The starting design is a 114-residue nanobody (VHH) that sits against an actinomycete Suppressor of fused domain protein, using its framework as well as all three CDR loops. The target sequence may represent one domain of that protein.

Target: MADFPPCDDVCGALEEHVRRFFGGRELEAFTWSAGPVLDQNPHFRVLRVRPKTRGGVWTYLSIGGWAATEGENHGLEFVLCTESADPRAVELLAMTAHYHRGGKLGLGHTVPIGEPWLPGSACDHLLVSLPYPFGPDLQTCHVGDRHVDFLWLLPITEAERAFKVASGLEALESRFDQVGLRYWQPGRPSAVRSDGRPEARSKDRM

Starting nanobody: DVQLQESGGGLVQAGGSLRLSCAASGSLSSFEKKGWWRQAPGKEREFVARISKKGKITLADSVKGRFTISIDSAENTLALQMNRLKPEDTAVYYCFAAGSSIYWGQGTQVTVSS

Predicted starting complex, target first:
């Protein structure tokens, strides 16, 4: 089978997958009528999932990021978690999908935001990670012969990004896991000190 | 696909011990990471313990000194020894194996009564 389903069929199947995983939760779709996100996929949208309990985690998922590799049998979608409902999360997913079109993102890649992901946060990058809090029932969706993975966008600080470059993704993930990272909180402390930049610390003291 | 199946969960009094086991249909040694996550009622899934392909062990700070993770390559099983259990350890425990993708077990319930 060389043929792939039409674009709207793939987006529809992905949305059904997300709704099935979050069954019983309130979901809202955010769509665009115009703009660069539609250049890649005119059916692009973001789904927002309300937490089960007051004070729980909001989850945002892209539908349409897969189109960046439309001619291949593997595609990516992205997941972002927040402490509260915030339209900025919708914008960040659209930005990431656009970035993926140009740069082809994968596990361990980082996306610079150029500013805090949310007001008051030190996190100004997004790390593309496996969706450990959700597992394979969310991560993997098959649409015909096409395999689509939902990957986690984890807001990280510049210190954490630099630590990853210096010490590797596994080292950073171990620090996140050890501290029980509160990835949805904009005000969370960094899991690593600025020690990941020993050159800057040395020069600052001399 | 690798299939993972947990066993050893149950009800135990605070201060007690349980040993969880995870049997795998494919070689666990080939994965970059294998370990355990847990999910308590109303809470997000959280990391418990991991052992890397090279044998490096990582434990969540909340379980250090109480939990031990090990792998038996000959039996192709992953184990979690849980000692000095507390009511806050009550959760469904999931075995996982990860590389370019993640495989999870169905989970086993651990309930620690006071």

Residues are numbered sequentially along each chain, not by an antibody scheme. All structures here are models, and every gain, loss or retention of binding is computed rather than measured.

The nanobody covers two main patches. In the first, its Trp37, Phe96, Ile102 and Trp104 gather around the target's Tyr132. Ile102 also meets target Leu130 and Pro131, Trp104 meets Gly135 and Pro136, and nearby the binder's Arg45 rests on Pro133 and its Ser101 hydrogen-bonds to Gln139.

The second patch is an acidic, helical stretch of the target. The binder's Lys33 forms salt bridges there with Glu170 and Glu173 while hydrogen-bonding to Tyr132, and its Arg50 pairs with Glu170 and Asp177. Binder Arg50 and Thr58 hydrogen-bond to Ser174, Phe47 lies against Asp177, and Asp61 makes a backbone hydrogen bond with Gln178. Each step changes binder residues in the baseline, the best design up to that point.

Step 1 puts glycine in place of Ser100 and aspartate in place of Ile102, both in CDR3. Predicted affinity falls sharply, and no reliable pose emerges. Ser100 only grazes target Leu107 and Leu130, whereas Ile102 lies against Leu130, Pro131 and Tyr132. A charge on that nonpolar surface is the likelier problem, although the swaps are not separated.

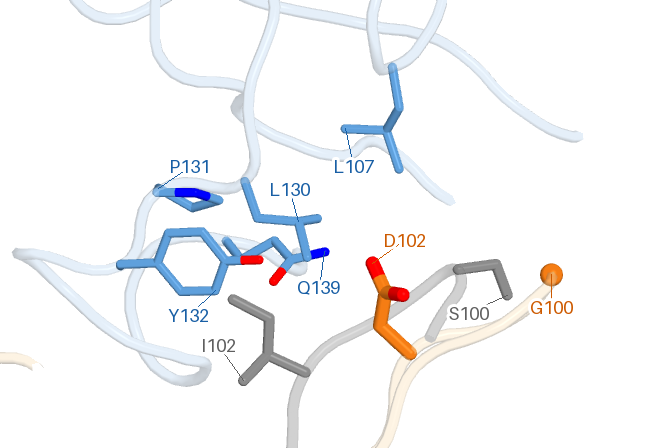
Aspartate at 102 and glycine at 100 near target Leu130, Pro131 and Tyr132, with old side chains gray, new ones orange and target residues blue. The close-ups each come from a single predicted structure, whose polar contacts are dashed; a bond that most other predictions lack is treated as absent in the text.

Step 2 places tyrosine at both Lys33 in CDR1 and Leu59 in CDR2. The modelled interaction gets much weaker, with no dependable placement. Leu59 has only marginal contact with target Gln178, but Lys33 pairs with Glu170 and Glu173. Neutral tyrosine cannot keep those salt bridges, which may account for the loss.

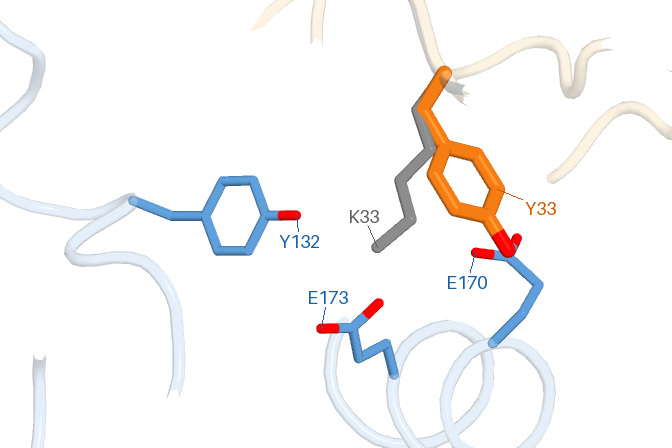
Tyrosine in place of Lys33, laid onto the baseline pose beside target Tyr132, Glu170 and Glu173.

Step 3, arginine in place of Thr58 in CDR2 and tyrosine in place of Gly99 in CDR3, is computed to be strongly unfavorable. The variant's position on the target is uncertain. Thr58 fits against target Ser174 and Gln178, where a long arginine may lack room, while Gly99 barely reaches Leu107 and Leu130. Either swap could be responsible.

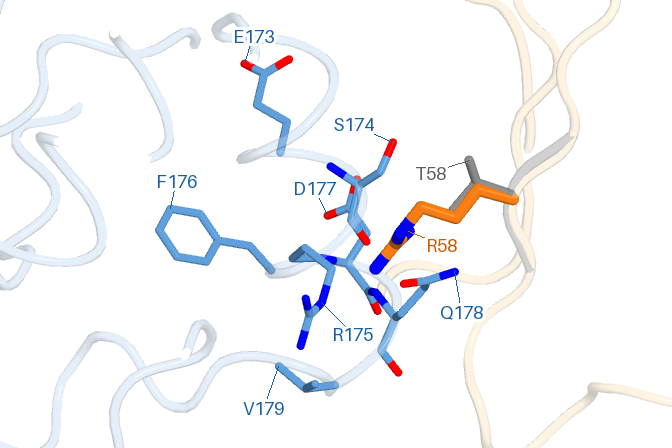
Arginine in place of Thr58, laid onto the baseline pose near target Ser174, Asp177 and Gln178.

Step 4 tests leucine in place of Gly99 alone. The predicted effect is negative, and the pose is unreliable. Glycine's scant contact with the target does not explain this. It may instead permit a CDR3 backbone shape that larger residues resist, which would also fit step 3.

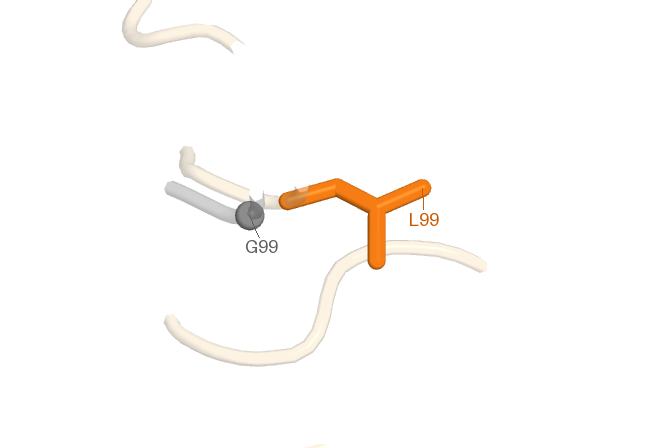
Leucine in place of Gly99, laid onto the baseline pose, with no target residue close enough to draw.

Step 5 introduces tyrosine in place of Phe96 and leucine in place of Ile102, both in CDR3. Predicted affinity rises sharply, and both swaps enter the baseline. Their partners are unchanged: Tyr96 rests on target Tyr132, and Leu102 covers Leu130, Pro131 and Tyr132. The added hydroxyl or the shifted branch point may refine the fit, but the contacts do not show which matters.

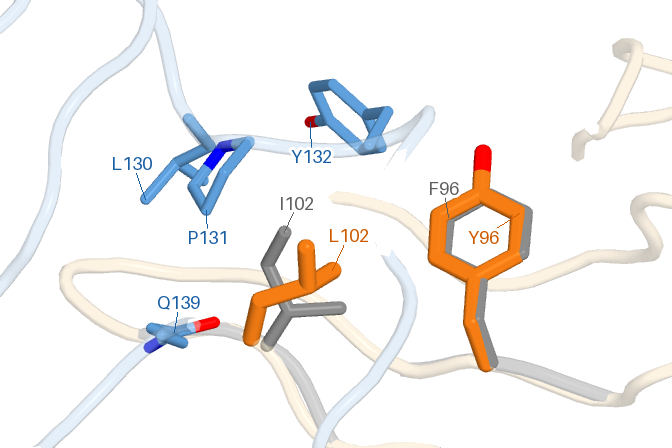
Tyrosine at 96 and leucine at 102 beside target Leu130, Pro131 and Tyr132.

With asparagine in place of Arg50 and arginine in place of Leu59, both in CDR2, step 6 makes the modelled interaction far weaker. Arg50 hydrogen-bonds to target Ser174 and forms a salt bridge with Asp177, whereas the shorter Asn50 only brushes Asp177. Position 59 stays at the fringe of Gln178, so lost reach at 50 is the more plausible cause.

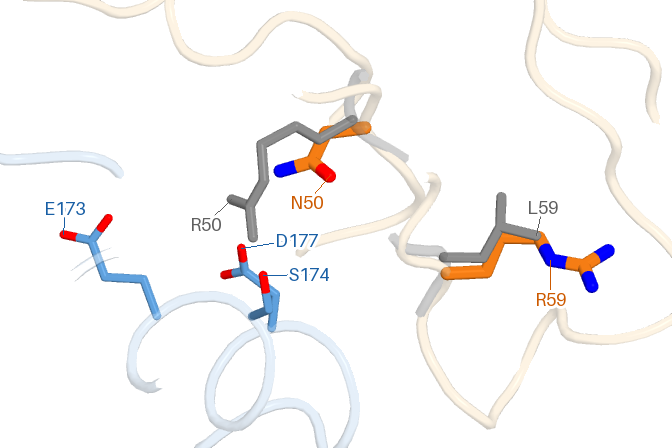
Asparagine at 50 and arginine at 59, with target Glu173, Ser174 and Asp177.

Step 7 puts glutamine in place of Tyr96, and the predicted effect is strongly negative. Gln96 hardly meets target Tyr132. The binder's Trp104 also loses its packing on Tyr132, and its Arg45 comes off Pro133. This suggests that the ring at 96 supports the surrounding cluster as well as making its own contact.

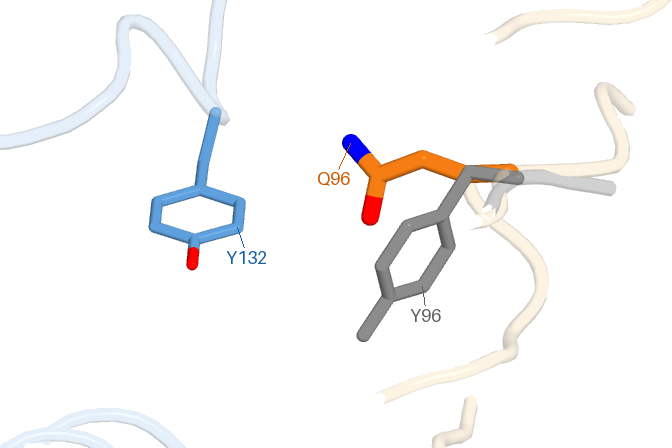
Glutamine in place of Tyr96 next to target Tyr132.

In step 8, proline in place of Arg50 is computed to be highly unfavorable, leaving no trustworthy pose. Proline can supply neither the hydrogen bond to target Ser174 nor the salt bridge to Asp177, and it may also distort the binder's backbone.

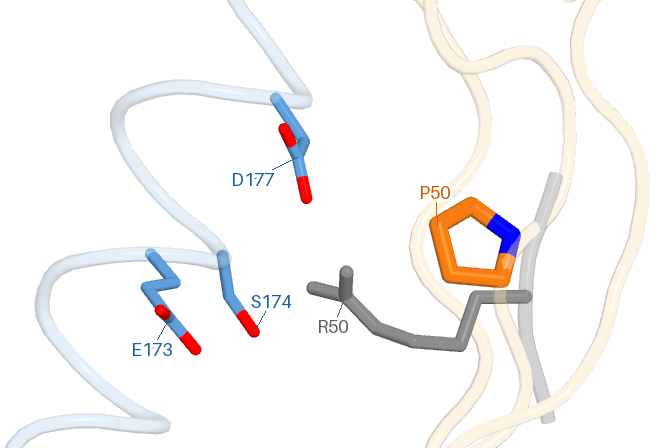
Proline in place of Arg50, laid onto the baseline pose near target Glu173, Ser174 and Asp177.

Step 9 combines arginine in place of Lys33 with valine in place of Leu102. Predicted affinity falls steeply, and the model finds no convincing placement. Arginine keeps the charge that pairs with target Glu173 but has a bulkier tip, while valine offers less reach across Leu130, Pro131 and Tyr132. Both swaps are conservative, and the loss cannot be assigned to either.

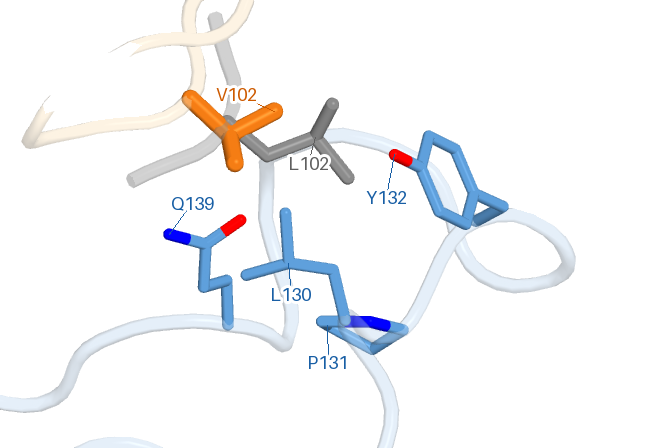
Valine in place of Leu102, laid onto the baseline pose beside target Leu130, Pro131 and Tyr132.

Step 10, glutamine in place of Lys56 in CDR2, leaves the modelled interaction essentially unchanged, and the baseline keeps its lysine. Lys56 only skims target Ser174 and Gln56 makes no lasting contact, so little appears to be at stake here.

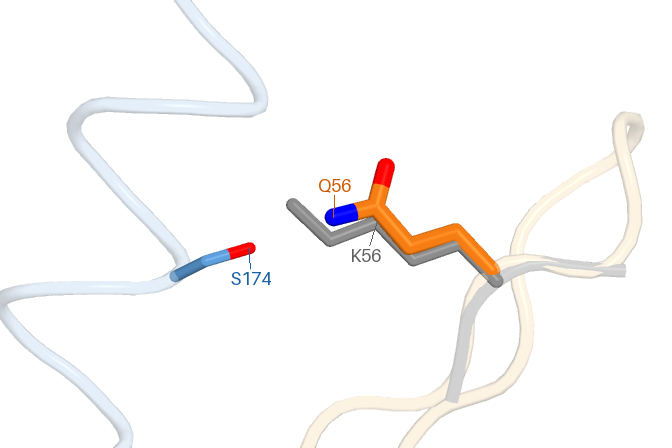
Glutamine in place of Lys56 near target Ser174.

Step 11 uses threonine in place of Leu59 and glycine in place of Leu102. The predicted effect is large and negative, with no settled pose. Leu59 is peripheral, but glycine at 102 removes the entire side chain covering target Leu130, Pro131 and Tyr132, probably the greater cost.

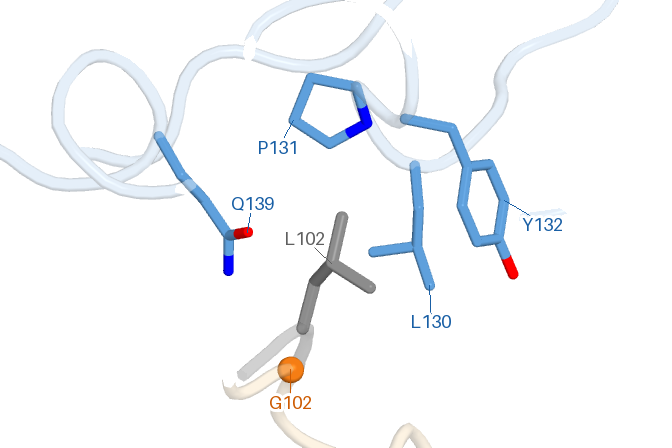
Glycine in place of Leu102, laid onto the baseline pose by target Leu130, Pro131 and Tyr132.

Phenylalanine in place of Ala98 in CDR3, step 12, makes the modelled interaction much weaker and the pose uncertain. The alanine's methyl group already lies against target Tyr132, so a full ring probably overfills the space.

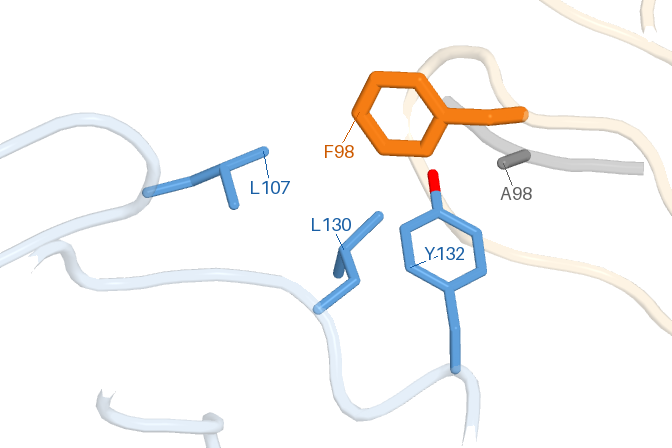
Phenylalanine in place of Ala98, with target Leu107, Leu130 and Tyr132.

Step 13 pairs threonine in place of Tyr96 with arginine in place of Ser101 in CDR3, and predicted affinity falls. In this baseline Ser101 only grazes target Leu130 and Gln139, while Arg101 reaches a hydrogen bond with Thr140. Thr96, however, loses steady contact with the target. As step 7 suggests, removing the ring from Tyr132 is costly, and it probably outweighs the new bond.

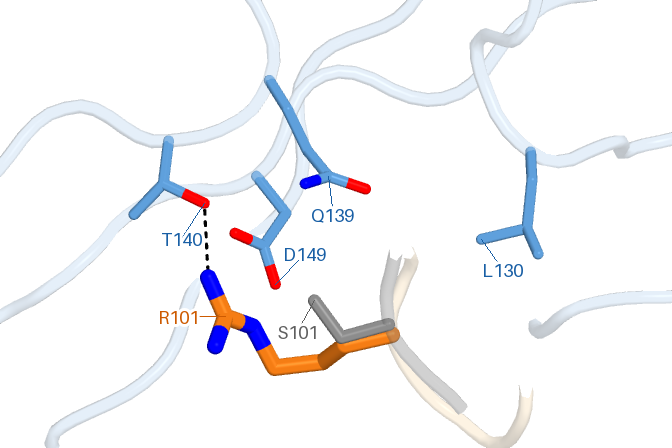
Arginine in place of Ser101 among target Leu130, Gln139, Thr140 and Asp149.

Step 14, glycine in place of Ser101 and phenylalanine in place of Leu102, is computed to be very unfavorable. Gly101 holds no stable contact, and Phe102 keeps target Tyr132 but gives up Leu130 and Pro131. The binder's Thr58 also loses its hydrogen bond to Ser174, hinting that the mismatch spreads to the other patch.

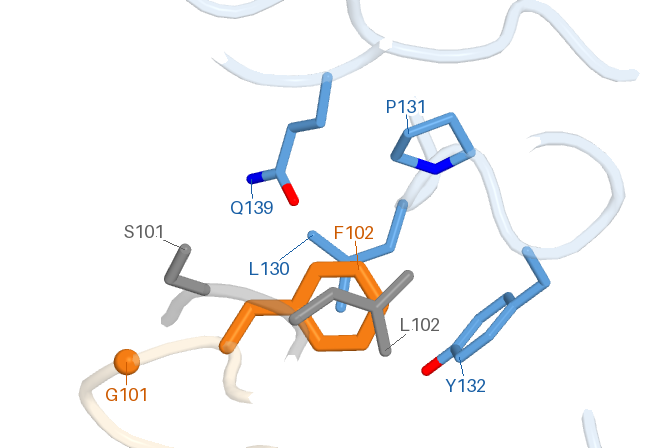
Glycine at 101 and phenylalanine at 102 near target Leu130, Pro131, Tyr132 and Gln139.

Step 15 brings aspartate in place of Lys54 in CDR2 and arginine in place of Ser101. The modelled interaction gets stronger, and both swaps are carried forward. With Tyr96 present this time, Arg101 lies along target Gln139 and hydrogen-bonds to Thr140. The binder's Ser52 and Lys56 also gain hydrogen bonds, to Glu170 and Ser174 respectively. Position 54 has no steady target contact before or after, so arginine is the more obvious contributor, but an indirect effect of Asp54 remains possible.

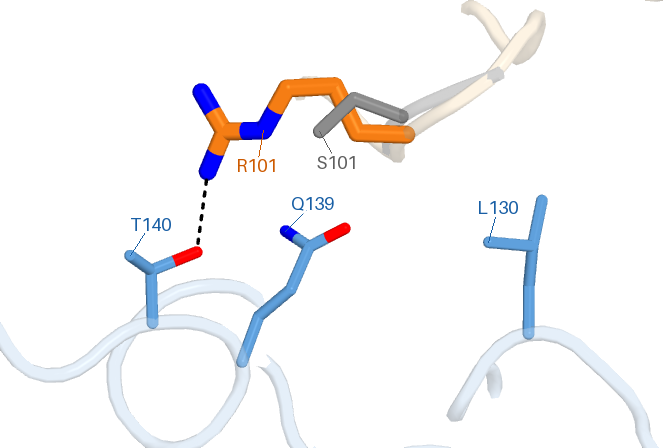
Arginine in place of Ser101 beside target Leu130, Gln139 and Thr140.

Step 16 sets tyrosine in place of Arg50. The predicted effect is positive, and this variant becomes the baseline. Arginine's bonds to target Ser174 and Asp177 give way to a ring that packs against Glu170 and Ser174, with hydrogen bonds to Glu170, including its backbone. The binder's Lys33 takes over the salt bridge to Asp177, and its Arg45 gains contact with Gly135. Binder Ser52 and Lys56 lose their recent hydrogen bonds, though Ser52 now rests against Glu170. Considered alongside asparagine and proline, tyrosine suggests that position 50 needs reach and hydrogen bonding more than positive charge.

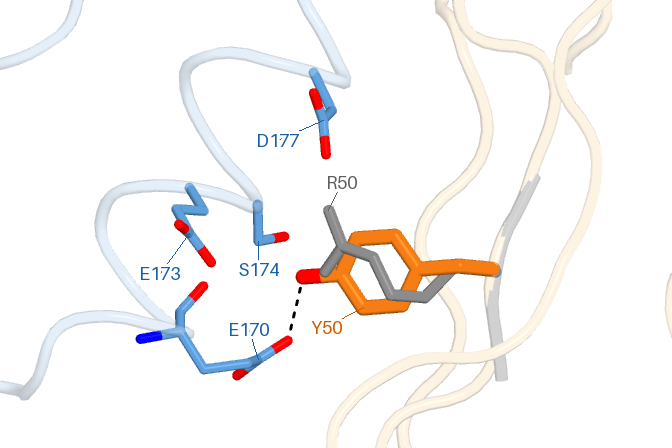
Tyrosine in place of Arg50, with target Glu170, Glu173, Ser174 and Asp177.

In step 17, threonine in place of Lys33 makes predicted affinity fall sharply, and no reliable pose remains. Lys33 ties the patches together, hydrogen-bonding to target Tyr132 and forming salt bridges with Glu173 and Asp177. Short, neutral threonine is unlikely to span them and cannot balance the acids.

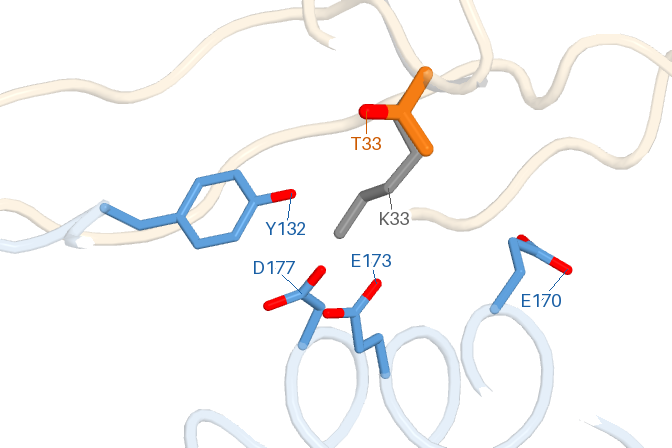
Threonine in place of Lys33, laid onto the baseline pose near target Tyr132, Glu170, Glu173 and Asp177.

The best design overall is that of step 16, carrying Tyr50, Asp54, Tyr96, Arg101 and Leu102. Its predicted binding is far stronger than that of the start, and its interface is modelled with confidence.

Final nanobody: DVQLQESGGGLVQAGGSLRLSCAASGSLSSFEKKGWWRQAPGKEREFVAYISKDGKITLADSVKGRFTISIDSAENTLALQMNRLKPEDTAVYYCYAAGSRLYWGQGTQVTVSS

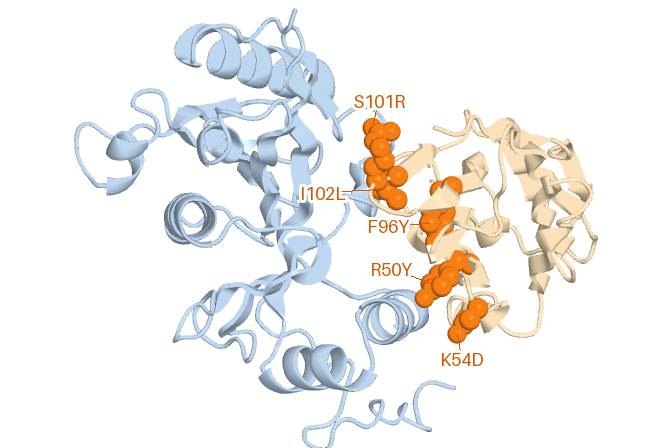
The whole final complex, with the target pale blue, the binder pale orange and side chains that differ from the start as orange spheres.

Against this target, the predictions favor a close-fitting enclosure of Tyr132. The binder builds it from framework Trp37 and Trp104, an aromatic ring at 96, a small alanine at 98 and a leucine at 102 that also covers target Leu130 and Pro131. At the edge of this patch, a long arginine at 101 reaches target Gln139 and Thr140.

Along the acidic helix, the predictions favor lysine at binder position 33 for target Glu173 and Asp177, and a large hydrogen-bonding side chain at 50, with tyrosine the best of those tried. Binder Phe47, Thr58 and Asp61 complete the contact with Ser174, Asp177 and Gln178. The predictions disfavor shortening 33, 50 or 96 and adding bulk at 98 or 99. Charged, smaller or aromatic residues at 102, tyrosine or arginine at 33 and arginine at 58 also look best avoided, although each was tested only alongside another swap.